# A nanobody against a RelE/StbE toxin, change by change

A tryptophan on one of the target's helices stood out at this site, with the nanobody's framework, CDR2 and CDR3 all gathered around it. The target was a bacterial RelE/StbE replicon stabilization toxin. Every structure and every effect on binding here was computed, and none was tested by experiment.

Our target: MTYELEFDPRAWREWQKPGETVKKQFKNKLQQIVQNLRIESARLSDLPDCYKIKLKASGYRLVYQVRDSVVVVYVIAIGKREKAAVYHQANKRL

Our starting nanobody: EVQLVESGGGVVQPGRSLRLSCAASGFTISSYVMHWVRQAPGKGLEWIGNITRRGARIYNPSLKSLVTISRDDSTNTLYLQMNSLRAEDTAIYYCARASNILGFFPGDFDSWGKGTLVTVSS

Co-folded model of the target and the binder:
Amino acid sequence: MTYELEFDPRAWREWQKPGETVKKQFKNKLQQIVQNLRIESARLSDLPDCYKIKLKASGYRLVYQVRDSVVVVYVIAIGKREKAAVYHQANKRL
Amino acid sequence: EVQLVESGGGVVQPGRSLRLSCAASGFTISSYVMHWVRQAPGKGLEWIGNITRRGARIYNPSLKSLVTISRDDSTNTLYLQMNSLRAEDTAIYYCARASNILGFFPGDFDSWGKGTLVTVSS
Repeated sequence: MTYELEFDPRAWREWQKPGETVKKQFKNKLQQIVQNLRIESARLSDLPDCYKIKLKASGYRLVYQVRDSVVVVYVIAIGKREKAAVYHQANKRL
Repeated sequence: EVQLVESGGGVVQPGRSLRLSCAASGFTISSYVMHWVRQAPGKGLEWIGNITRRGARIYNPSLKSLVTISRDDSTNTLYLQMNSLRAEDTAIYYCARASNILGFFPGDFDSWGKGTLVTVSS
């Protein structure tokens, strides 16, 4: 069963900000994530069934939620620098 | 044979609305992420938006308030509703089928229609 990718509209606006290199890195990781959804080392314990993708060189982070009922990987928030700010934004959008 | 046929284009006055259709054959439209793109005379391609297999939609932020994408699975047809048309919306409009698992993102299409021309003029 192949999960479909969807974006929160606010995350879609945030997606527009990074340059092409960062976007390509996220696309590659999201391709892997839709096939292997739950990476427990990346789990965000305060957010239900949420996980992070961290791009070490650029400092960008992406938060996604696995939504089994609709077979979707839902991108909630994307941000740079402060991990707490990105996770706070993701929590507000759930 | 995979085929996409756009229709509904024509000459319209500014401020009017128009709905374009894309009839799909040779595949089930709900099994693919489907896109609308357009090309104004002398310009490059501009992505309008998509509809995912389960029906979620994402639009080009510059066009979000002006367009709506929908799909009728019973007729295997994709639609683009355009409102408050302006002269700058004059373009050939294409529907396209995504080619891969990252089909959510614009770019890698494996099938295109021939397009339908929309001319917005007073």

Residues were numbered sequentially along each chain, not by an antibody scheme, which made the target's tryptophan Trp12. At each step, a variant was compared with the parent, the best design up to that point.

## Step 1: I58F/F104Y

The first variant, I58F/F104Y, was disfavored by the calculation. In the parent, Ile58 of CDR2 rested on the target's Trp12, and Phe104 of CDR3 lay against target Leu5, Phe7 and Trp12. The variant could not be placed with confidence. A ring at 58 may have fitted poorly, or a hydroxyl at 104 may have been unwelcome among nonpolar neighbors, but the two effects were not separated.

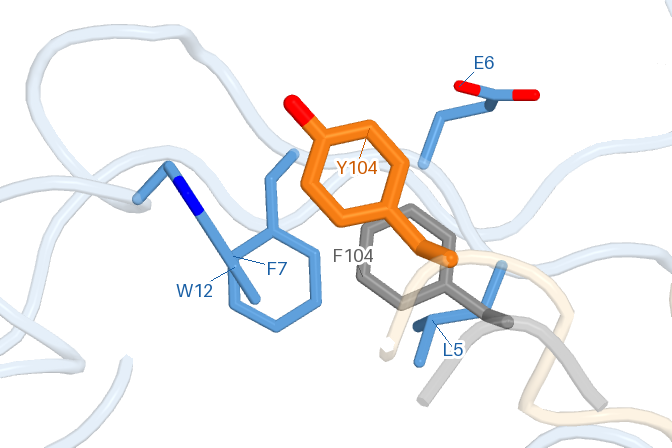
F104Y beside the target's Leu5, Glu6, Phe7 and Trp12, with the old side chain gray, the new one orange and target residues blue. Only one of the repeated predictions is pictured each time, with dashes for its possible hydrogen bonds; the text counts only contacts that most of the models share.

## Step 2: R54W

R54W, in CDR2, made the nanobody far less likely to bind, by the model. Arg54 had formed a salt bridge with the target's Glu6 and leaned on its Val70 and Val72. With tryptophan, no reliable pose emerged. The charge was gone, and a broad, rigid ring was perhaps hard to fit where a flexible chain had been.

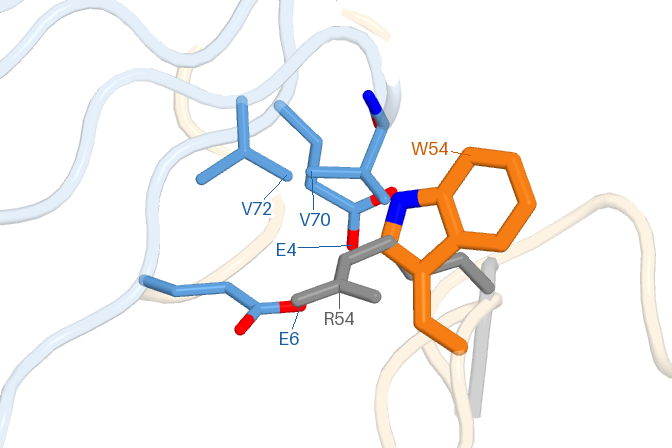
R54W with the target's Glu4, Glu6, Val70 and Val72.

## Step 3: N100G

The calculation favored N100G, in CDR3, and this variant became the parent. Neither asparagine nor glycine held a steady contact with the target, so contacts did not explain the gain. Glycine allows backbone angles that other residues resist, which may have helped the loop present its neighboring hydrophobic side chains.

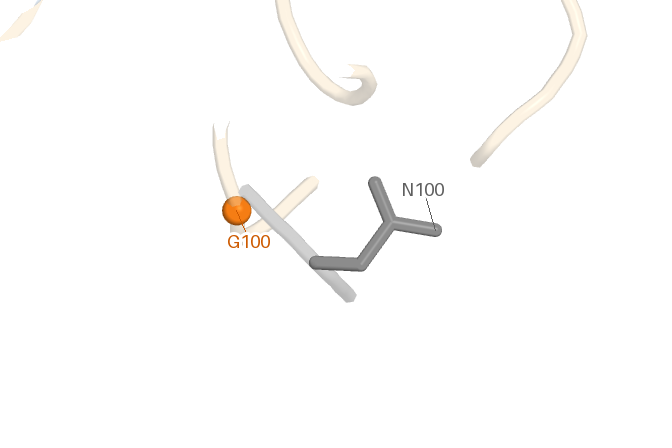
N100G, with no target residue near enough to be drawn.

## Step 4: V33K

V33K, in CDR1, was strongly disfavored by the calculation. Val33 had only grazed the target's Glu4. A lysine near a glutamate might sound attractive, yet the model found no convincing placement for this variant. Possibly the position lacked room for a long side chain whose charge needed water or a well-placed partner.

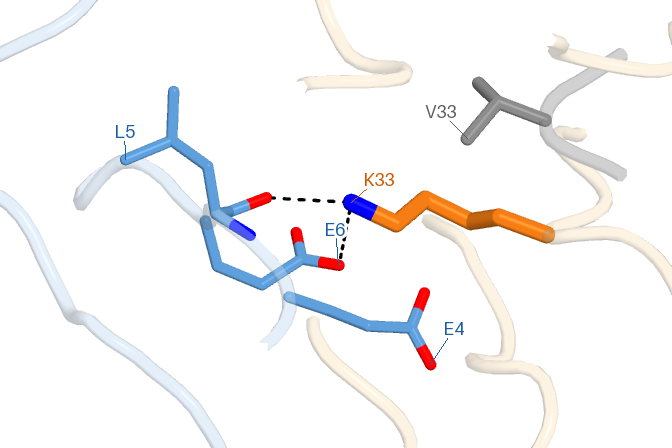
V33K near the target's Glu4, Leu5 and Glu6.

## Step 5: T52H

With T52H, in CDR2, the model made binding much less likely. Thr52 had sat against the target's Glu4, whereas histidine hydrogen-bonded to the backbone of target Leu5. Next door, however, the binder's Arg53 lost its backbone hydrogen bond to Glu4, and Arg54 stopped packing against target Glu6 and Val72. The larger ring seemed to have gained its bond at its neighbors' expense.

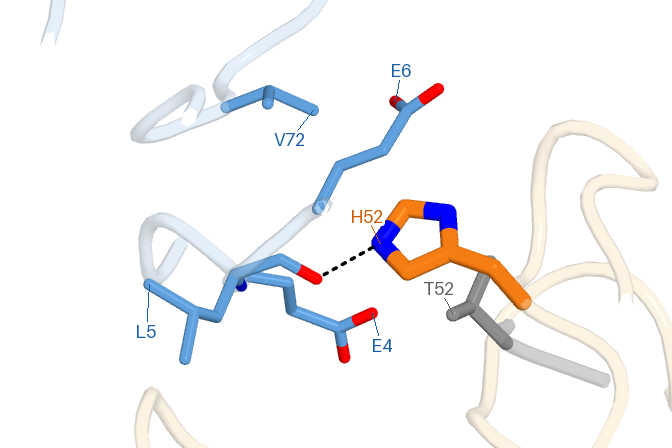
T52H among the target's Glu4, Leu5, Glu6 and Val72.

## Step 6: T52H/R53N

The CDR2 pair T52H/R53N was heavily disfavored by the calculation. In the parent, both positions touched the target's Glu4, and Arg53 held it through a salt bridge and a backbone hydrogen bond. The variant gave no trustworthy structure. Asparagine could not supply that salt bridge, but histidine alone had already been costly, so the share due to R53N stayed unknown.

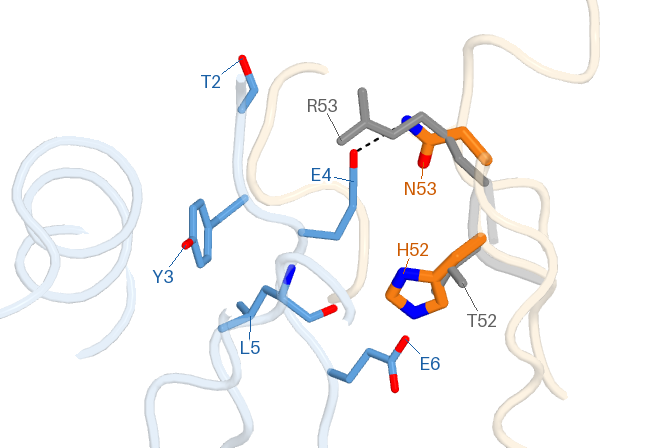
T52H/R53N alongside target residues Thr2 through Glu6.

## Step 7: R57T/D108Y

R57T/D108Y was more likely to bind, by the model, and both changes were carried forward. Position 57, in CDR2, had no steady target contact before or after. In CDR3, Asp108 had none either, and Tyr108 merely brushed the target's Lys27.

Elsewhere, the binder's Thr52 shifted from target Glu4 to Glu6, and Arg53 gained a hydrogen bond to the backbone of target Val71. Arg54 lost touch with target Val72, as did Ala56 with target Glu6. The benefit may have been indirect, and neither change could be credited alone.

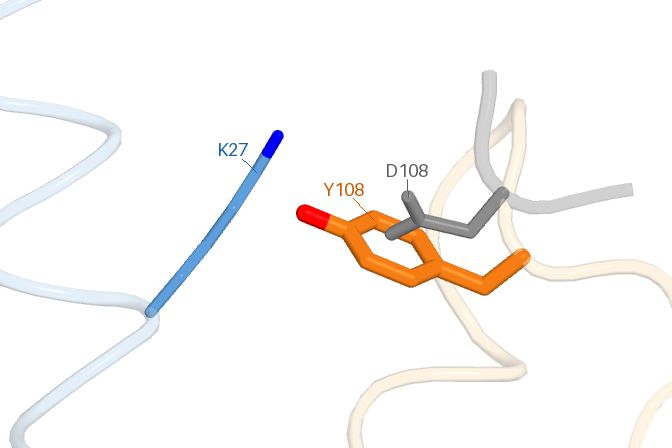
D108Y with the target's Lys27.

## Step 8: V33K/R54N

The calculation strongly disfavored V33K/R54N, spanning CDR1 and CDR2. The parent's Val33 lightly touched target Glu4, while Arg54 paired with target Glu6 and lay against Val70. The variant's placement was uncertain. Lysine at 33 had done badly by itself and could have accounted for this result, so we learned little about asparagine at 54.

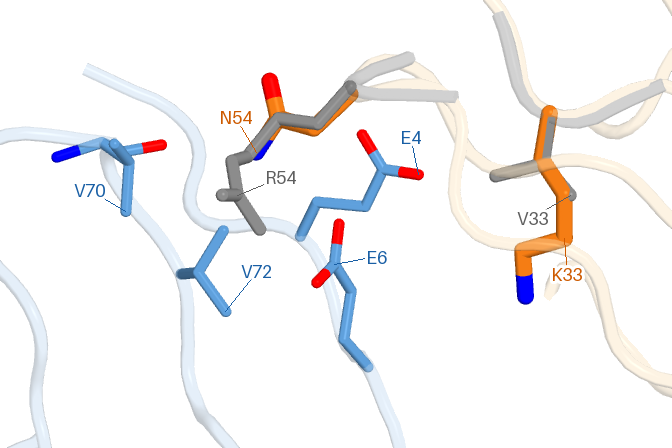
V33K/R54N laid onto the parent's pose, with the target's Glu4, Glu6, Val70 and Val72.

## Step 9: F105R

F105R, in CDR3, left the nanobody far less likely to bind, by the model. Phe105 had nestled among the target's Leu5, Phe7, Trp15 and Lys27, where a strand met helices. No dependable pose was found for arginine. It presumably lost the ring's close fit while bringing a charge into a largely nonpolar patch, with a lysine nearby.

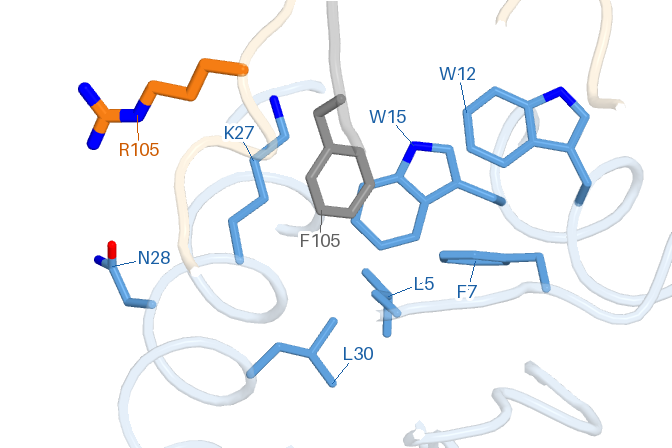
F105R laid onto the parent's pose, with target residues including Leu5, Phe7, Trp15 and Lys27.

## Step 10: R54S

R54S was neither favored nor disfavored by the calculation, and the parent kept its arginine. This CDR2 position gave up its salt bridge to target Glu6 and its packing against Glu6 and Val70, but serine hydrogen-bonded to the same glutamate. A small polar partner was apparently enough. That suggested tryptophan's trouble had come more from its bulk than from the missing charge.

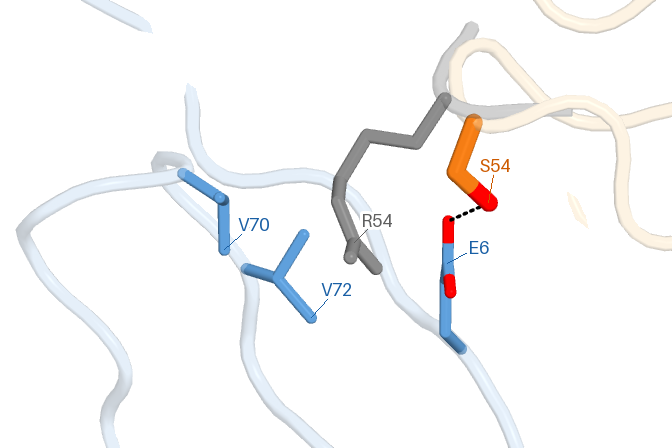
R54S beside the target's Glu6, Val70 and Val72.

## Step 11: F105Q

By the model, binding was much less likely with F105Q. The CDR3 ring that had met the target's Leu5, Phe7, Trp15 and Lys27 gave way to a polar amide, and the complex could not be modeled confidently. Since glutamine is neutral, charge alone seemed unable to explain the losses at this position.

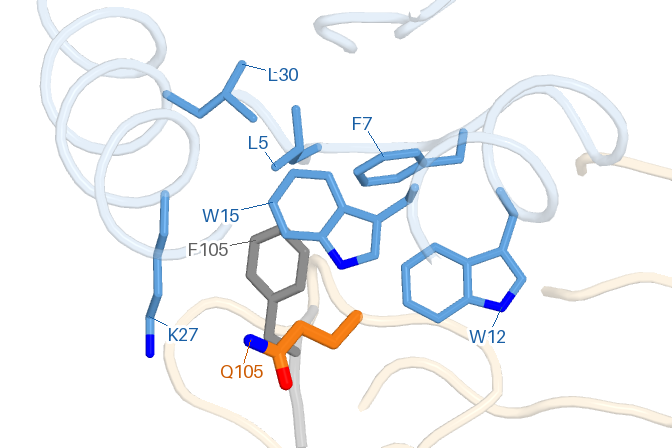
F105Q amid the target's Leu5, Phe7, Trp12, Trp15, Lys27 and Leu30.

## Step 12: Y59H/F105L

Y59H/F105L was sharply disfavored by the calculation. In CDR2, the backbone of Tyr59 had hydrogen-bonded to the target's Trp12, which His59 scarcely reached. In CDR3, Leu105 kept the phenylalanine's partners and added Trp12. The binder's Ile101 traded packing against target Leu5 for a bond between their backbones, while Leu102 reached target Leu30 and Phe104 reached target Glu6.

So plenty of contact survived, and it did not readily explain the drop. Leucine may have touched the patch without filling it as a ring did, or the lost bond at 59 may have mattered.

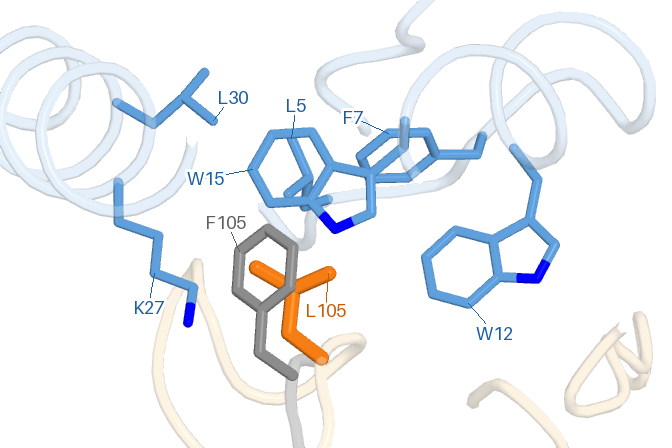
F105L with the target's Leu5, Phe7, Trp12, Trp15, Lys27 and Leu30.

## Step 13: R53A/I101K

The model rated R53A/I101K far less likely to bind. In CDR2, Ala53 kept the backbone hydrogen bond to target Glu4 but lost arginine's packing and salt bridge there, along with its bond to target Val71. In CDR3, Ile101 had touched the target's Leu5, Gln31 and Val34, whereas lysine lay against Thr2, Val34 and Gln35. The binder's Ile58 picked up target Pro9, and Leu102 let go of target Lys27. Either the lost charge pairing or the altered hydrophobic packing could have been responsible.

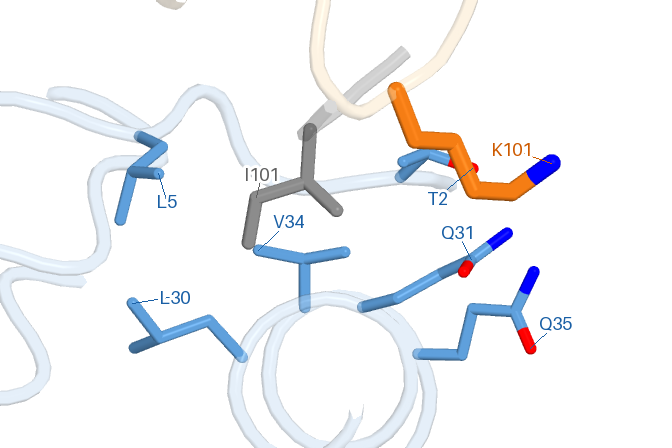
I101K among the target's Thr2, Leu5, Leu30, Gln31, Val34 and Gln35.

## Step 14: T52K/L102H

T52K/L102H was disfavored by a wide margin in the calculation. Thr52 of CDR2 had been hydrogen-bonded and packed against target Glu6, and Leu102 of CDR3 had rested on the target's helical Lys27 and Gln31. The variant settled into no clear pose. Lysine may have been too large at 52, as histidine had seemed to be, although a more polar residue at 102 could also have contributed.

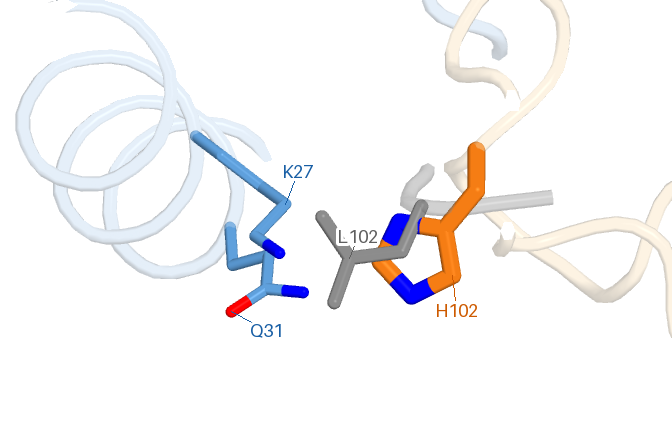
L102H beside the target's Lys27 and Gln31.

## Step 15: F105I

The calculation strongly disfavored F105I, in CDR3. Isoleucine offered another hydrophobic side chain to the target's Leu5, Phe7, Trp15 and Lys27, yet no credible complex resulted. Taken with arginine, glutamine and the less clear-cut leucine variant, this suggested that the patch needed the size and flat shape of phenylalanine as well as its nonpolar character.

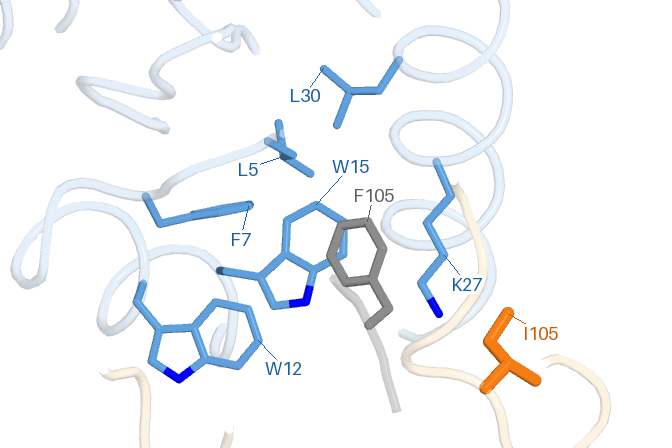
F105I laid onto the parent's pose, with the target's Leu5, Phe7, Trp12, Trp15, Lys27 and Leu30.

## Step 16: I58Y

I58Y, in CDR2, made binding more likely, by the model, and gave us a new parent. Isoleucine had touched only the target's Trp12. Tyrosine kept that contact, packed against target Phe7 and hydrogen-bonded to its backbone. The binder's Arg53 also gained a bond to the backbone of target Val70, and Phe105 reached target Leu30. Ile101 left target Gln31 and formed a backbone-to-backbone bond with target Tyr3.

A ring tipped with a hydroxyl plausibly suited a spot offering both aromatic neighbors and accessible backbone. The phenylalanine of step 1 lacked that hydroxyl, but it came with F104Y in another parent, so the comparison was not clean.

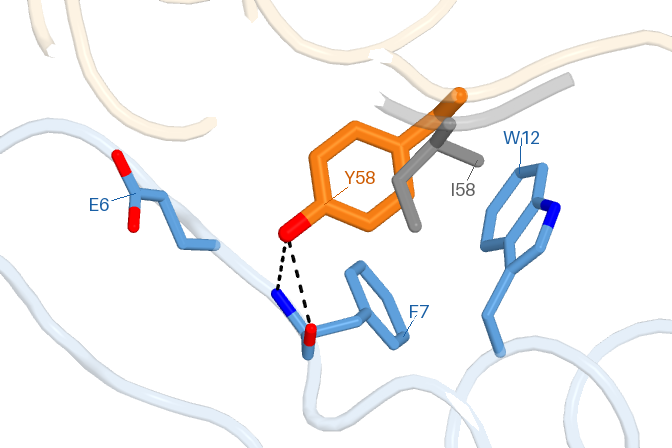
I58Y with the target's Glu6, Phe7 and Trp12.

## Step 17: I101K

On its own, I101K was disfavored by the calculation. Besides its backbone bond to target Tyr3, this CDR3 isoleucine had been tucked against the target's Tyr3, Leu5, Val34 and Val73. Lysine instead touched and hydrogen-bonded to target Gln35. The binder's Leu102 gained target Val34, but Thr52 slid from target Glu6 to Glu4, and Arg53 lost its bonds to the backbone of target Val70 and Val71. A polar contact was apparently poor payment for a hydrophobic anchor.

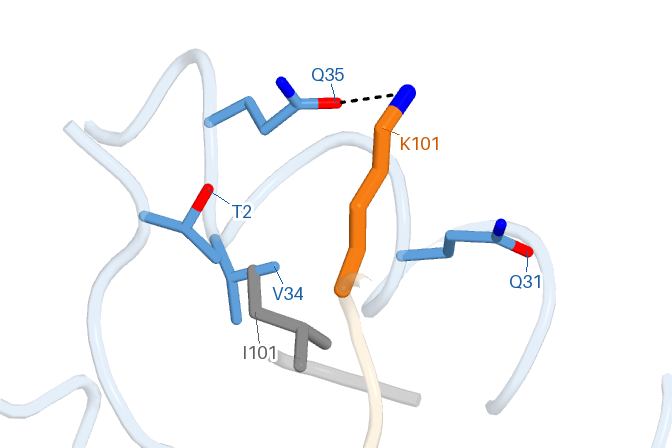
I101K, with the parent laid onto the variant's pose, near the target's Thr2, Gln31, Val34 and Gln35.

## Step 18: Y59H/G100R

Y59H/G100R was much less likely to bind, by the model. This time His59, in CDR2, kept the backbone bond to target Trp12. In CDR3, Gly100 had skimmed target residues Thr2 through Leu5, while arginine skimmed only Thr2. The binder's Thr52 lost its packing against target Glu6, and Arg53 its bonds to target Val70 and Val71. Arginine may have restricted the loop, but both variants containing Y59H had fared badly, so histidine remained a suspect too.

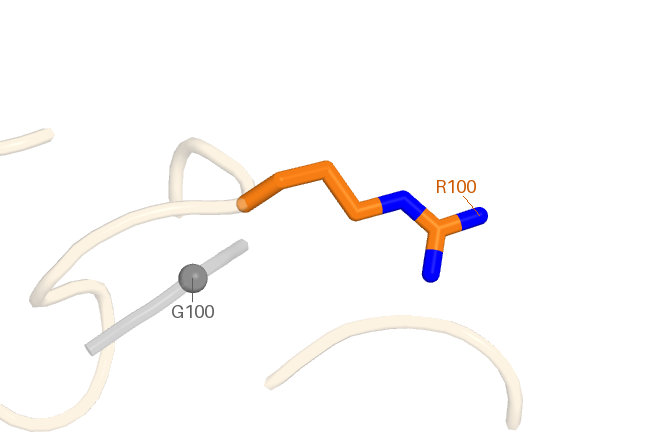
G100R, with the parent laid onto the variant's pose and no target residue close enough to be drawn.

## The design with R57T/I58Y/N100G/D108Y

The best design of the series was the one from step 16, carrying R57T/I58Y/N100G/D108Y. The calculation favored it strongly over the start, and its interface was predicted with confidence.

Its sequence: EVQLVESGGGVVQPGRSLRLSCAASGFTISSYVMHWVRQAPGKGLEWIGNITRRGATYYNPSLKSLVTISRDDSTNTLYLQMNSLRAEDTAIYYCARASGILGFFPGYFDSWGKGTLVTVSS

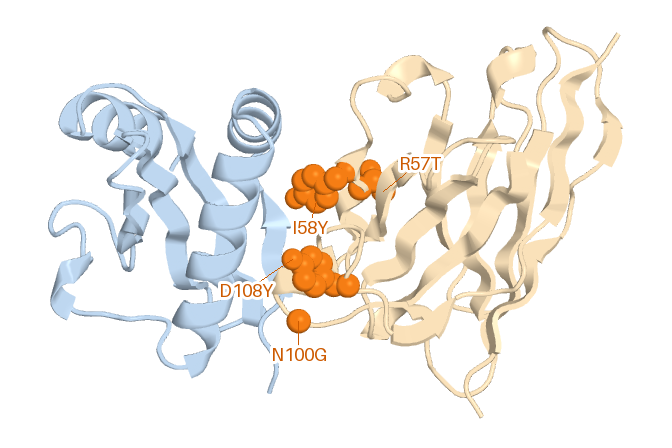
The whole final complex, with the target pale blue, the binder pale orange and the side chains of R57T/I58Y/N100G/D108Y as orange spheres.

## What this target wanted from a binder

The predictions favored aromatic side chains over the target's Leu5, Phe7, Trp12 and Trp15. That meant phenylalanine at binder position 105, Phe104 retained beside it, and a tyrosine at 58 that could both pack and bond to backbone. The binder's Trp47 and the backbone of Tyr59 completed the hold on Trp12. A hydrophobic residue was preferred at 101, facing target Tyr3, Leu5, Val34 and Val73, with Leu102 along the nearby helix.

Opposite the target's acidic Glu4 and Glu6, the favored arrangement was polar: a small threonine at 52, arginine at 53, and either arginine or serine at 54. Arg53, Tyr59, Leu102 and Phe104 were never changed alone, so the case for each was less direct. Away from the main contacts, the predictions favored glycine at 100 and the pair Thr57 and Tyr108.

They argued against lysine at 33 or 101, larger residues at 52, tryptophan at 54, and giving up the ring at 105. A new hydrogen bond tended to be favored when it added to the existing packing, and disfavored when that packing was lost in exchange.